Q: What are the target and the starting design?

A: The target is an HxlR family transcriptional regulator from Terriglobus roseus, and the binder is an 81-residue minibinder. All structures and changes in binding described here are computer predictions, not laboratory measurements.

Target: MPVDRKRFSSCPIERTLAVLSGRWKAVVVLNLFSGSKRYSDLLRHATGVTERVLTQVLRELEEDGVVQKTDGFWRLTELGFNLIAAMNGLLAWGVQHANALPER

Starting design: SSEDEDEELARVLRKLIKKYSKNPEGLGAPFAQALLNAVEAGDRITLRLGLRSLARNYAEMKEDFEEYAGIPIEEAIRRAQ

In silico complex, binder last:
């Protein structure tokens, strides 16, 4: 067990938002939800992300225990799948209120 | 055999997708679809981890899964190893 485990806010919602902070965290998690992927596939599917940013995002998600790399593929961990379940309400809220939060 | 087990699991997951598609605001149908994708891709690691998360976080879908599958979800997880 690592002595230097990352520490989070005692506030549960701040803890969750820290894991998903920034545009690309949620994008990568949702991409891997649809299936495990090689790095090159993620880079291609996450249109507009640079290699530097994708590499950093994957490291941070891995450090937080949300993703892992096995057999050459990035995939969600069990915690990552649990995070998708927790995002359920947020996704539904965004869909339901698209008129109030218009796309370009 | 392993092929028979995958075919049966796919059948169960398709029934879950059908049931949970009636609630378009939820992640139930997308979750079941992600598991089906893992079955069809032969991605045992993703399948096993996804089933564990289903069991932990989706109590109603876990019960439906077990009803449709005729086995406890823990057995389905063991078969996915």
């Amino acid at each position: 067990m690592p002595v230097d485990r990352k520490r989070f806010s005692s506030c549960p919602i701040e803890r969750t938002l820290a894991v998903l902070s920034g545009r690309w965290k949620a994008v990568v998690v949702l991409n891997l939800f649809s299936g495990s992927k090689r790095y090159s596939d993620l880079l291609r599917h996450a249109t507009g992300v640079t290699e530097r940013v994708l590499t950093q995002v994957l490291r941070e998600l891995e450090e937080d225990g949300v993703v892992q790399k096995t057999d050459g593929f990035w995939r969600l961990t069990e915690l990552g799948f649990n995070l998708i379940a927790a995002m359920n309400g947020l996704l539904a809220w965004g869909v339901q209120h698209a008129n109030a939060l218009p796309e370009r | 055999s392993s092929e028979d087990e995958d075919e049966e699991l796919a059948r169960v997951l398709r029934k879950l997708i059908k049931k949970y598609s009636k609630n378009p605001e939820g992640l139930g149908a997308p979750f079941a679809q992600a598991l089906l994708n893992a079955v069809e891709a032969g991605d045992r690691i993703t399948l096993r981890l996804g089933l564990r998360s289903l069991a932990r976080n989706y109590a109603e879908m876990k019960e439906d899964f077990e009803e449709y599958a005729g086995i406890p979800i823990e057995e389905a997880i063991r078969r996915a190893q």

Q: How does the binder sit?

A: From its second helix, Leu27 rests against target Ile84, Asn88 and Leu91, Phe31 against target Phe33 and Phe81, and Ala34 against Phe33. Its third helix sets Thr46, Leu49 and Ser53 around Phe81, while Ser53 and Asn57 hydrogen bond to target Asn82. Between these helices, binder Asp43 forms a salt bridge with target Arg75 and a hydrogen bond with target Ser36.

Q: What happens with Leu27 to Ala and Phe31 to Arg in the binder?

A: Predicted affinity decreases, and the variant cannot be placed reliably on the target. Alanine offers far less surface to target Ile84 and Leu91, and arginine brings charge to a spot between two target phenylalanines. Either could be responsible.

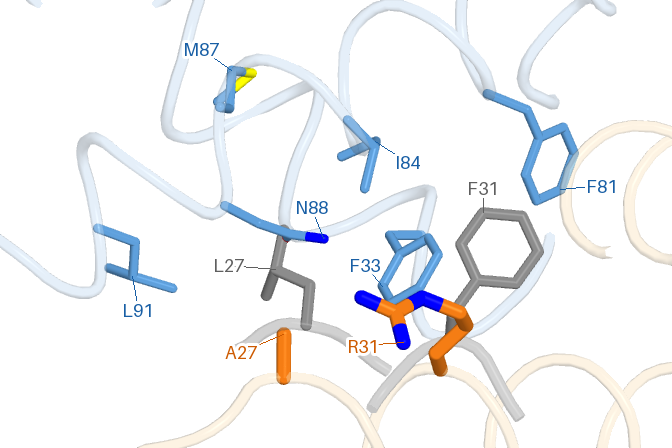
Leu27 to Ala and Phe31 to Arg with target Phe33, Phe81, Ile84 and Leu91, showing old side chains in gray, new ones in orange and target residues in blue. In every panel, a dashed line is a polar contact in that particular model; the description keeps to bonds found in a majority of the models.

Q: And Glu25 to Leu with Ile45 to Glu?

A: This variant is expected to be a weaker binder, and its position is uncertain. Glu25, in a loop, only grazes target Ala92, while Ile45, in the third helix, leans on target Arg75. Glutamate might seem a natural partner for arginine, but it gives up isoleucine's nonpolar surface. The two effects cannot be separated.

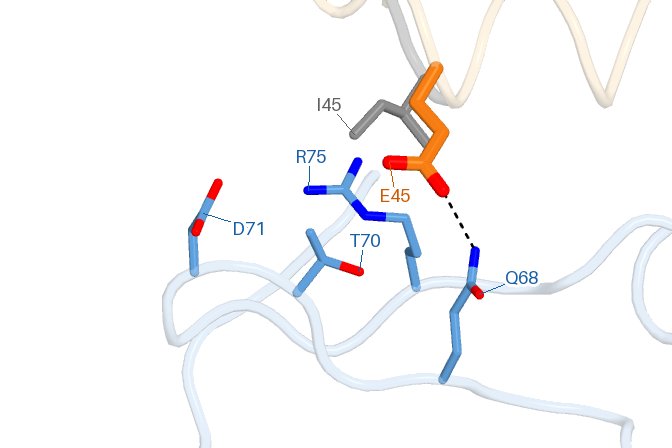
Ile45 to Glu near target Thr70 and Arg75.

Q: What about Ala34 to Leu, Asn37 to Leu and Leu49 to Val?

A: Computed binding goes down, with no dependable arrangement of the complex. The leucines add bulk to the second helix near target Phe33 and Ser34, while valine shortens the side chain lying against target Thr77, Glu78 and Phe81. Crowding or lost reach could each contribute.

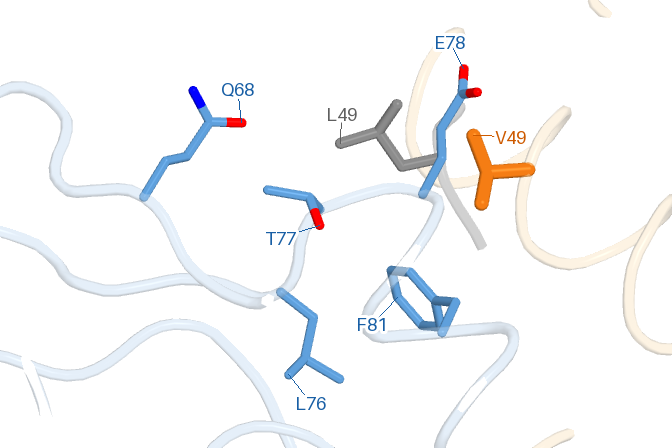
Leu49 to Val near target Thr77, Glu78 and Phe81.

Q: What does Leu49 to Tyr do?

A: Predicted affinity increases greatly, making this the best design so far. Tyrosine keeps leucine's contacts with target Thr77, Glu78 and Phe81, extends to Arg75 and Gln68, and hydrogen bonds to Gln68. Binder Ile45 also gains contact with target Thr70. The site appears to suit a long aromatic side chain whose polar tip can reach the target's strands.

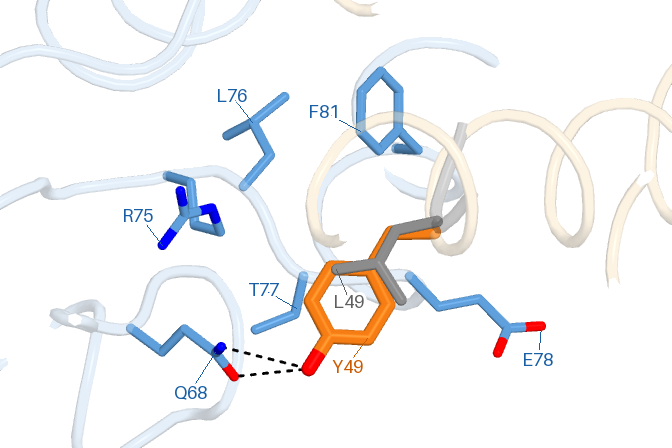
Leu49 to Tyr with target Gln68, Arg75, Thr77, Glu78 and Phe81.

Q: With Tyr49 carried forward, what about Arg52 to Tyr?

A: The substitution is predicted to be very damaging. Both side chains reach from the third helix to target Glu78, but tyrosine has no positive charge to complement it, which may explain the loss. Binder Arg56 forms a salt bridge with Glu78 in this variant, and Asn57 loses contact with target Ala85.

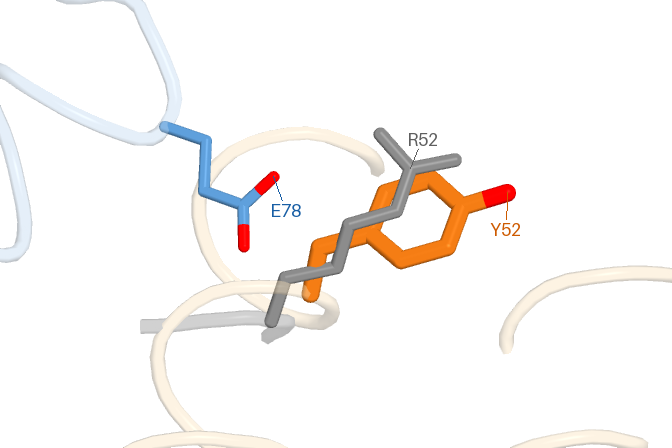
Arg52 to Tyr beside target Glu78.

Q: How do Glu7 to Ala, Leu27 to Phe and Arg52 to Lys fare?

A: They are predicted to be tolerated, with no clear gain, so they are not kept. Position 7, in the first helix, makes no lasting target contact either way. Phe27 touches target Asn88 and Leu91 where leucine touches Ile84 and Asn88, and Lys52 preserves a positive charge against target Glu78.

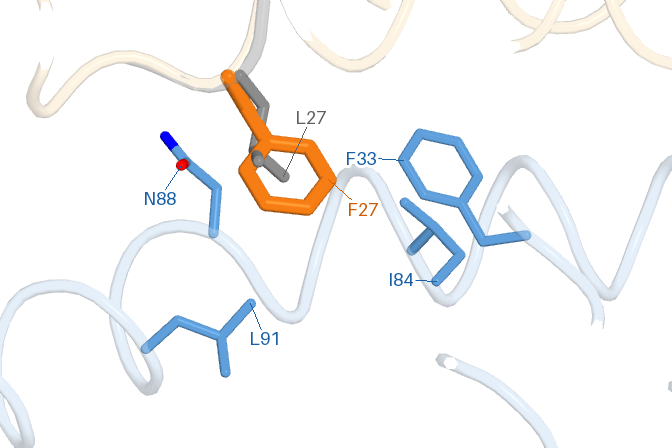
Leu27 to Phe with target Ile84, Asn88 and Leu91.

Q: And Arg56 to Glu with Asn57 to Phe?

A: Computed binding goes down sharply. In the third helix, Arg56 only brushes target Asn82, whereas glutamate puts a negative charge close to target Glu78. Phe57 lies against Asn82 but loses asparagine's hydrogen bond to it and the contact with target Ala85. Repulsion and lost bonding are both plausible causes.

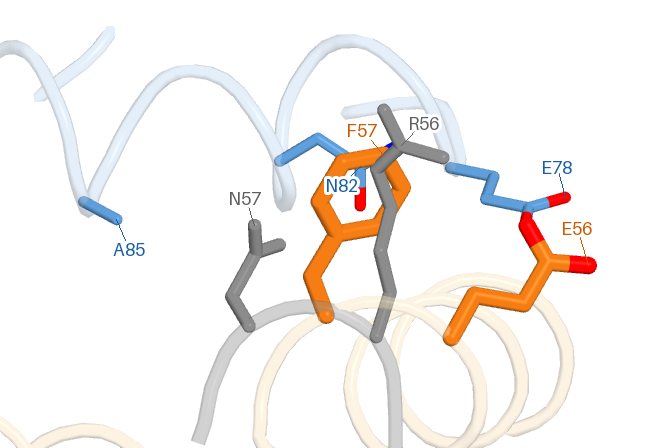
Arg56 to Glu and Asn57 to Phe with target Glu78, Asn82 and Ala85.

Q: What follows from Leu27 to Phe, Tyr49 to Met and Gly50 to Val?

A: The variant is expected to be a much weaker binder, and its placement is unreliable. Methionine lacks tyrosine's ring and its hydroxyl for target Gln68, and valine adds bulk where glycine just skims target Phe81. Since Phe27 appears in a tolerated variant, these two are the likelier causes.

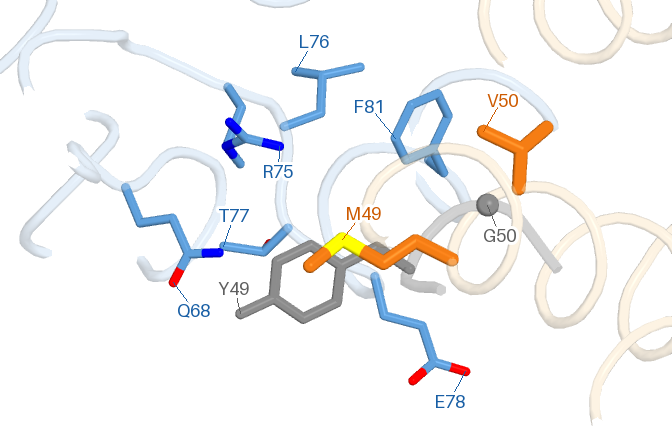
Tyr49 to Met and Gly50 to Val near target Gln68 and Phe81.

Q: What about Ile45 to Phe and Tyr58 to Ile?

A: The pair is computed to be strongly unfavorable. Phe45 touches the same target residues as isoleucine, Thr70 and Arg75. In the loop after the third helix, Ile58 loses tyrosine's contact with target Ala85, and binder Asn57 loses Ala85 too. Binder Leu27 shifts from target Ile84 to Ala85. That edge may be loosening, though Phe45 could also contribute.

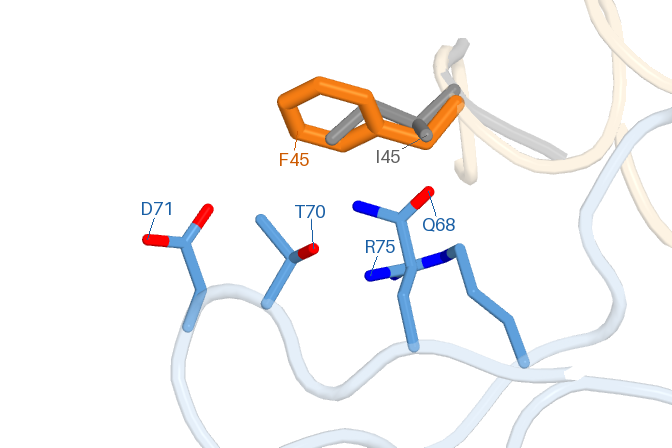
Ile45 to Phe with target Thr70 and Arg75.

Q: And Phe31 to Met, Asp43 to Arg and Arg52 to Lys?

A: Predicted affinity decreases steeply, and the binder has no well-defined position. Arginine replaces the acidic partner of target Arg75 with a like charge, and methionine removes a ring from between target Phe33 and Phe81. Both are more drastic than lysine, which keeps the charge at 52.

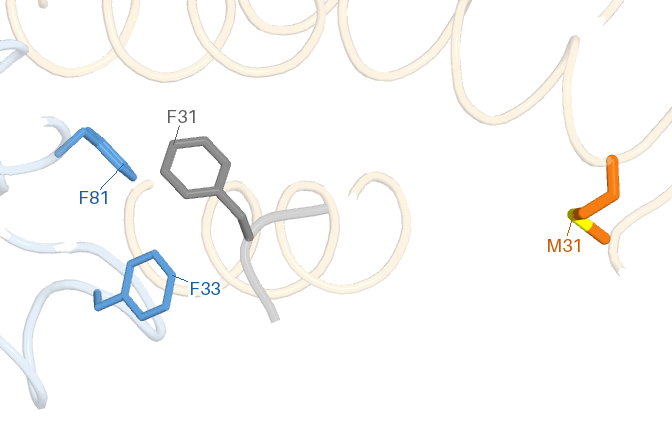
Phe31 to Met near target Phe33 and Phe81, with the variant laid onto the earlier design's pose.

Q: What happens with Leu27 to Phe and Arg44 to Gln?

A: This is expected to be a stronger binder and becomes the best design so far. Phe27 touches target Asn88 and Ala92 instead of Ile84 and Asn88, and binder Tyr58 gains a hydrogen bond to Asn88. Position 44, at the start of the third helix, has no persistent target contact either way. Phe27 brings no clear gain in the earlier combination, so it cannot take sole credit.

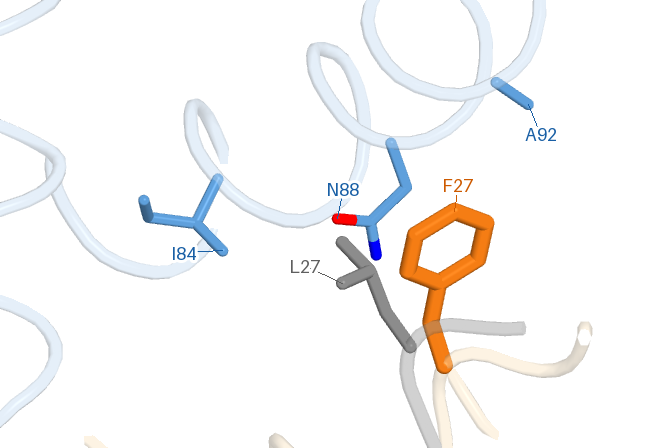
Leu27 to Phe with target Ile84, Asn88 and Ala92.

Q: Keeping Gln44 and Tyr49, what about Phe27 to Leu and Thr46 to Gly?

A: Computed binding goes down. Leu27 returns to target Ile84 and leaves Ala92, and binder Tyr58 loses its bond to target Asn88. Glycine gives up threonine's hydrogen bond to target Arg75 and most of its contact with Phe81, and may also destabilize the helix.

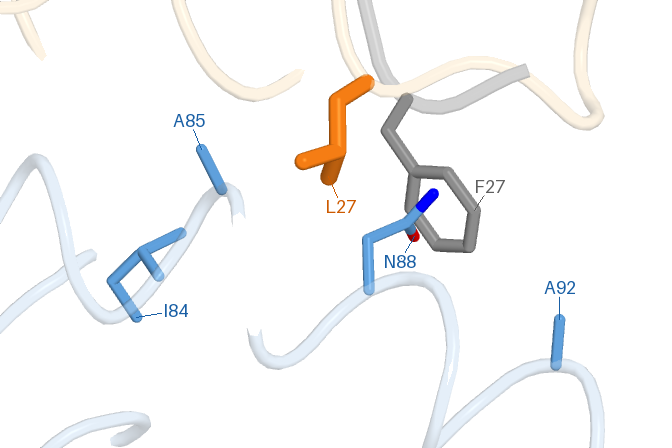
Phe27 to Leu with target Ile84, Asn88 and Ala92.

Q: And Tyr49 to Phe, Arg52 to His and Asn57 to Phe?

A: Together they are predicted to be severely damaging, leaving the binding arrangement in doubt. Each removes a polar feature from the third helix: the hydroxyl for target Gln68, the dependable positive charge beside Glu78 and the amide for Asn82. Their individual costs are unknown.

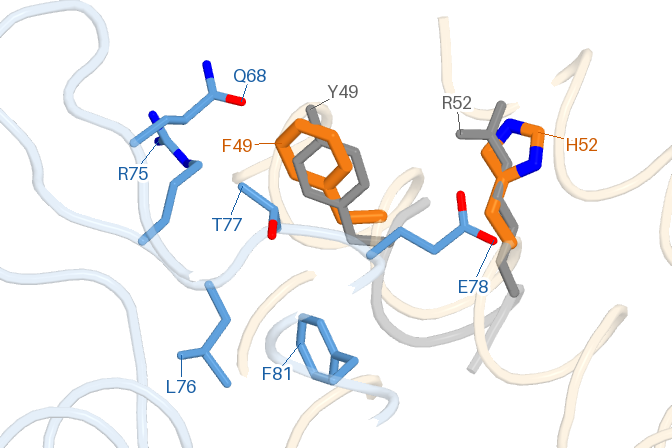
Tyr49 to Phe and Arg52 to His near target Gln68, Glu78 and Phe81.

Q: How about Asp43 to Glu, Tyr49 to Arg and Arg52 to Lys?

A: Predicted affinity decreases greatly, and the complex cannot be modelled with confidence. Glutamate keeps the charge, but its extra length may misalign the bonds to target Ser36 and Arg75. Arginine replaces tyrosine's ring with a flexible, charged chain near that same Arg75.

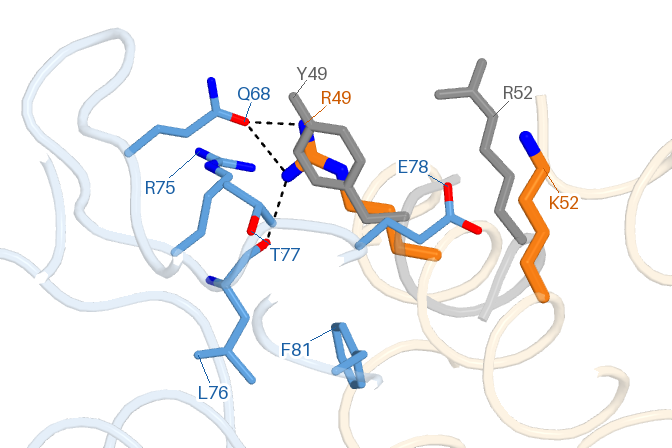
Tyr49 to Arg and Arg52 to Lys near target Gln68, Arg75 and Glu78.

Q: What do Phe27 to Met, Thr46 to Ala and Tyr49 to Gln do?

A: They are computed to be highly unfavorable. Gln49 keeps target Thr77, Glu78 and Phe81 but misses Gln68, and Ala46 cannot hydrogen bond to target Arg75. Met27 trades target Ala92 for Phe33, and binder Tyr58 loses its bond to Asn88. The losses probably add up.

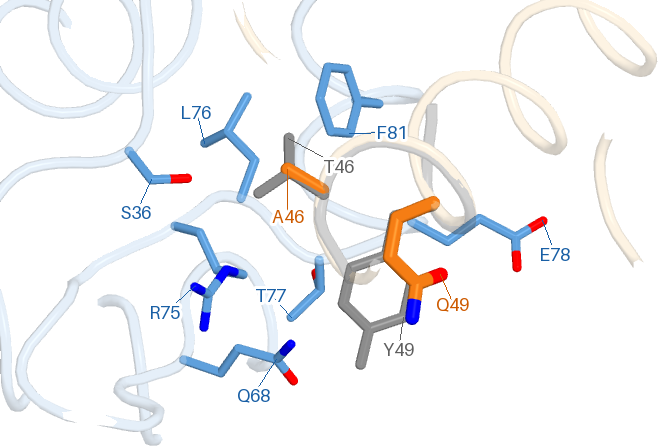
Tyr49 to Gln and Thr46 to Ala with target Gln68, Arg75 and Phe81.

Q: And Arg56 to Met?

A: The variant is expected to be a weaker binder. Both side chains merely graze target Asn82, so direct contact does not explain it. Arginine's charge may help near target Glu78. Elsewhere, binder Phe27 slips from target Ala92 to Ile84, and the bond from Tyr58 to target Asn88 disappears.

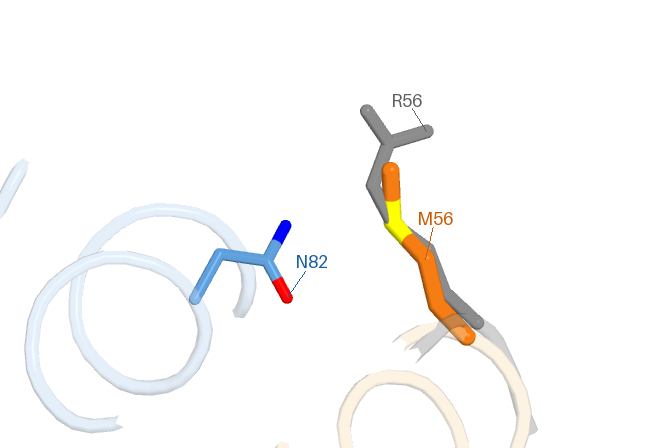
Arg56 to Met beside target Asn82.

Q: What about Arg52 to Lys alone?

A: It is predicted to be tolerated, with essentially no change, and arginine stays. Lysine lies against target Glu78 just as arginine does. Set beside the tyrosine result, this suggests that a long, positive side chain is what matters here.

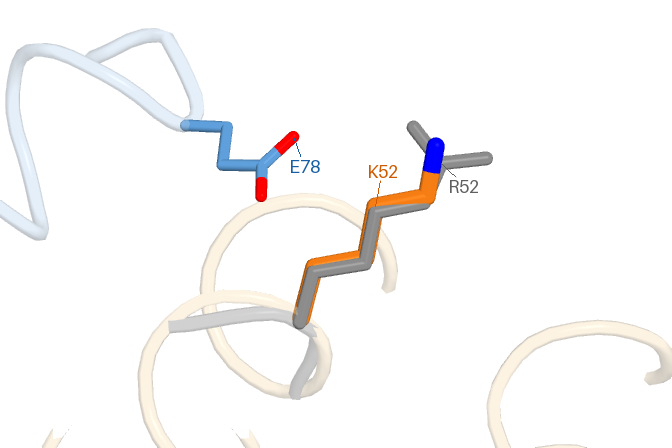
Arg52 to Lys beside target Glu78.

Q: And Thr46 to Gln, Tyr49 to Arg and Arg56 to Gln?

A: Computed binding goes down a long way, despite new hydrogen bonds. Gln46 bonds to the backbone of target Leu32 instead of to Arg75. Arg49 bonds to target Gln68 and the Leu76 backbone but leaves Glu78, while Gln56 bonds to Glu78 and Asn82. Binder Phe27 loses target Ala92, Ile45 loses Thr70, and Ser53 loses its bond to the Asn82 backbone. The new bonds apparently cannot replace the original fit.

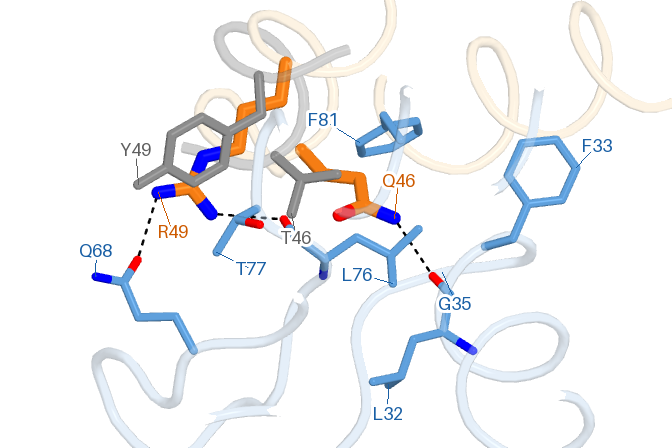
Tyr49 to Arg and Thr46 to Gln with target Leu32, Gln68, Leu76 and Phe81.

Q: What happens with Glu25 to Leu, Gly26 to Thr and Phe31 to His?

A: The combination is predicted to be advantageous and is kept. The loop, previously without stable contact, now sets Leu25 against target Ala92, Val95 and Gln96, and Thr26 against Asn88. His31 keeps target Phe81 but loses Phe33, while binder Phe27 leaves Ala92 and gains Leu30, Ile84 and Met87. Broader coverage of the target helix probably helps, though no substitution is isolated, and Leu25 also appears in the unfavorable pairing with Glu45.

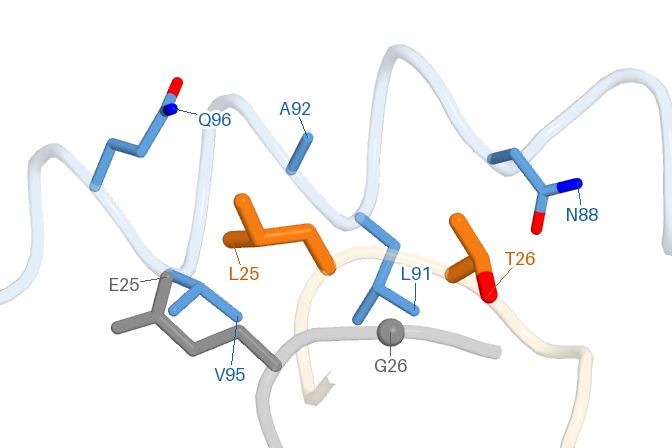
Glu25 to Leu and Gly26 to Thr with target Asn88, Ala92, Val95 and Gln96, with the old binder laid onto the new pose.

Q: Which design is best overall?

A: That last variant, which differs from the start at Leu25, Thr26, Phe27, His31, Gln44 and Tyr49. It is expected to be a much stronger binder than the starting design, and its interface is predicted with confidence.

Final design: SSEDEDEELARVLRKLIKKYSKNPLTFGAPHAQALLNAVEAGDQITLRYGLRSLARNYAEMKEDFEEYAGIPIEEAIRRAQ

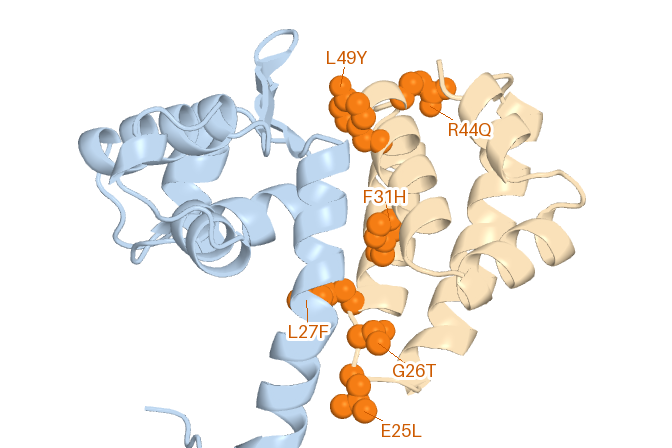
The whole final complex, with the target pale blue, the binder pale orange and side chains that differ from the start as orange spheres.

Q: What does this target want from a binder?

A: Most clearly, the predictions favor tyrosine at binder position 49, covering target Phe81 and bonding to Gln68. They also favor arginine or lysine at 52 beside target Glu78, and arginine at 56.

Evidence from combined substitutions is less direct. It favors Asp43, Ile45 and Thr46 around target Arg75, and Asn57 and Tyr58 along target Asn82, Ala85 and Asn88. Ser53, never varied, also bonds to Asn82. At the other end, the predictions favor a large hydrophobic residue at 27, a ring at 31 against target Phe81, and a loop with Leu25 and Thr26 covering the target helix from Asn88 to Gln96.

They disfavor replacing Tyr49, removing positive charge near target Glu78, putting like charges beside Glu78 or Arg75, shrinking positions 27 or 46, and trading a close fit for extra hydrogen bonds.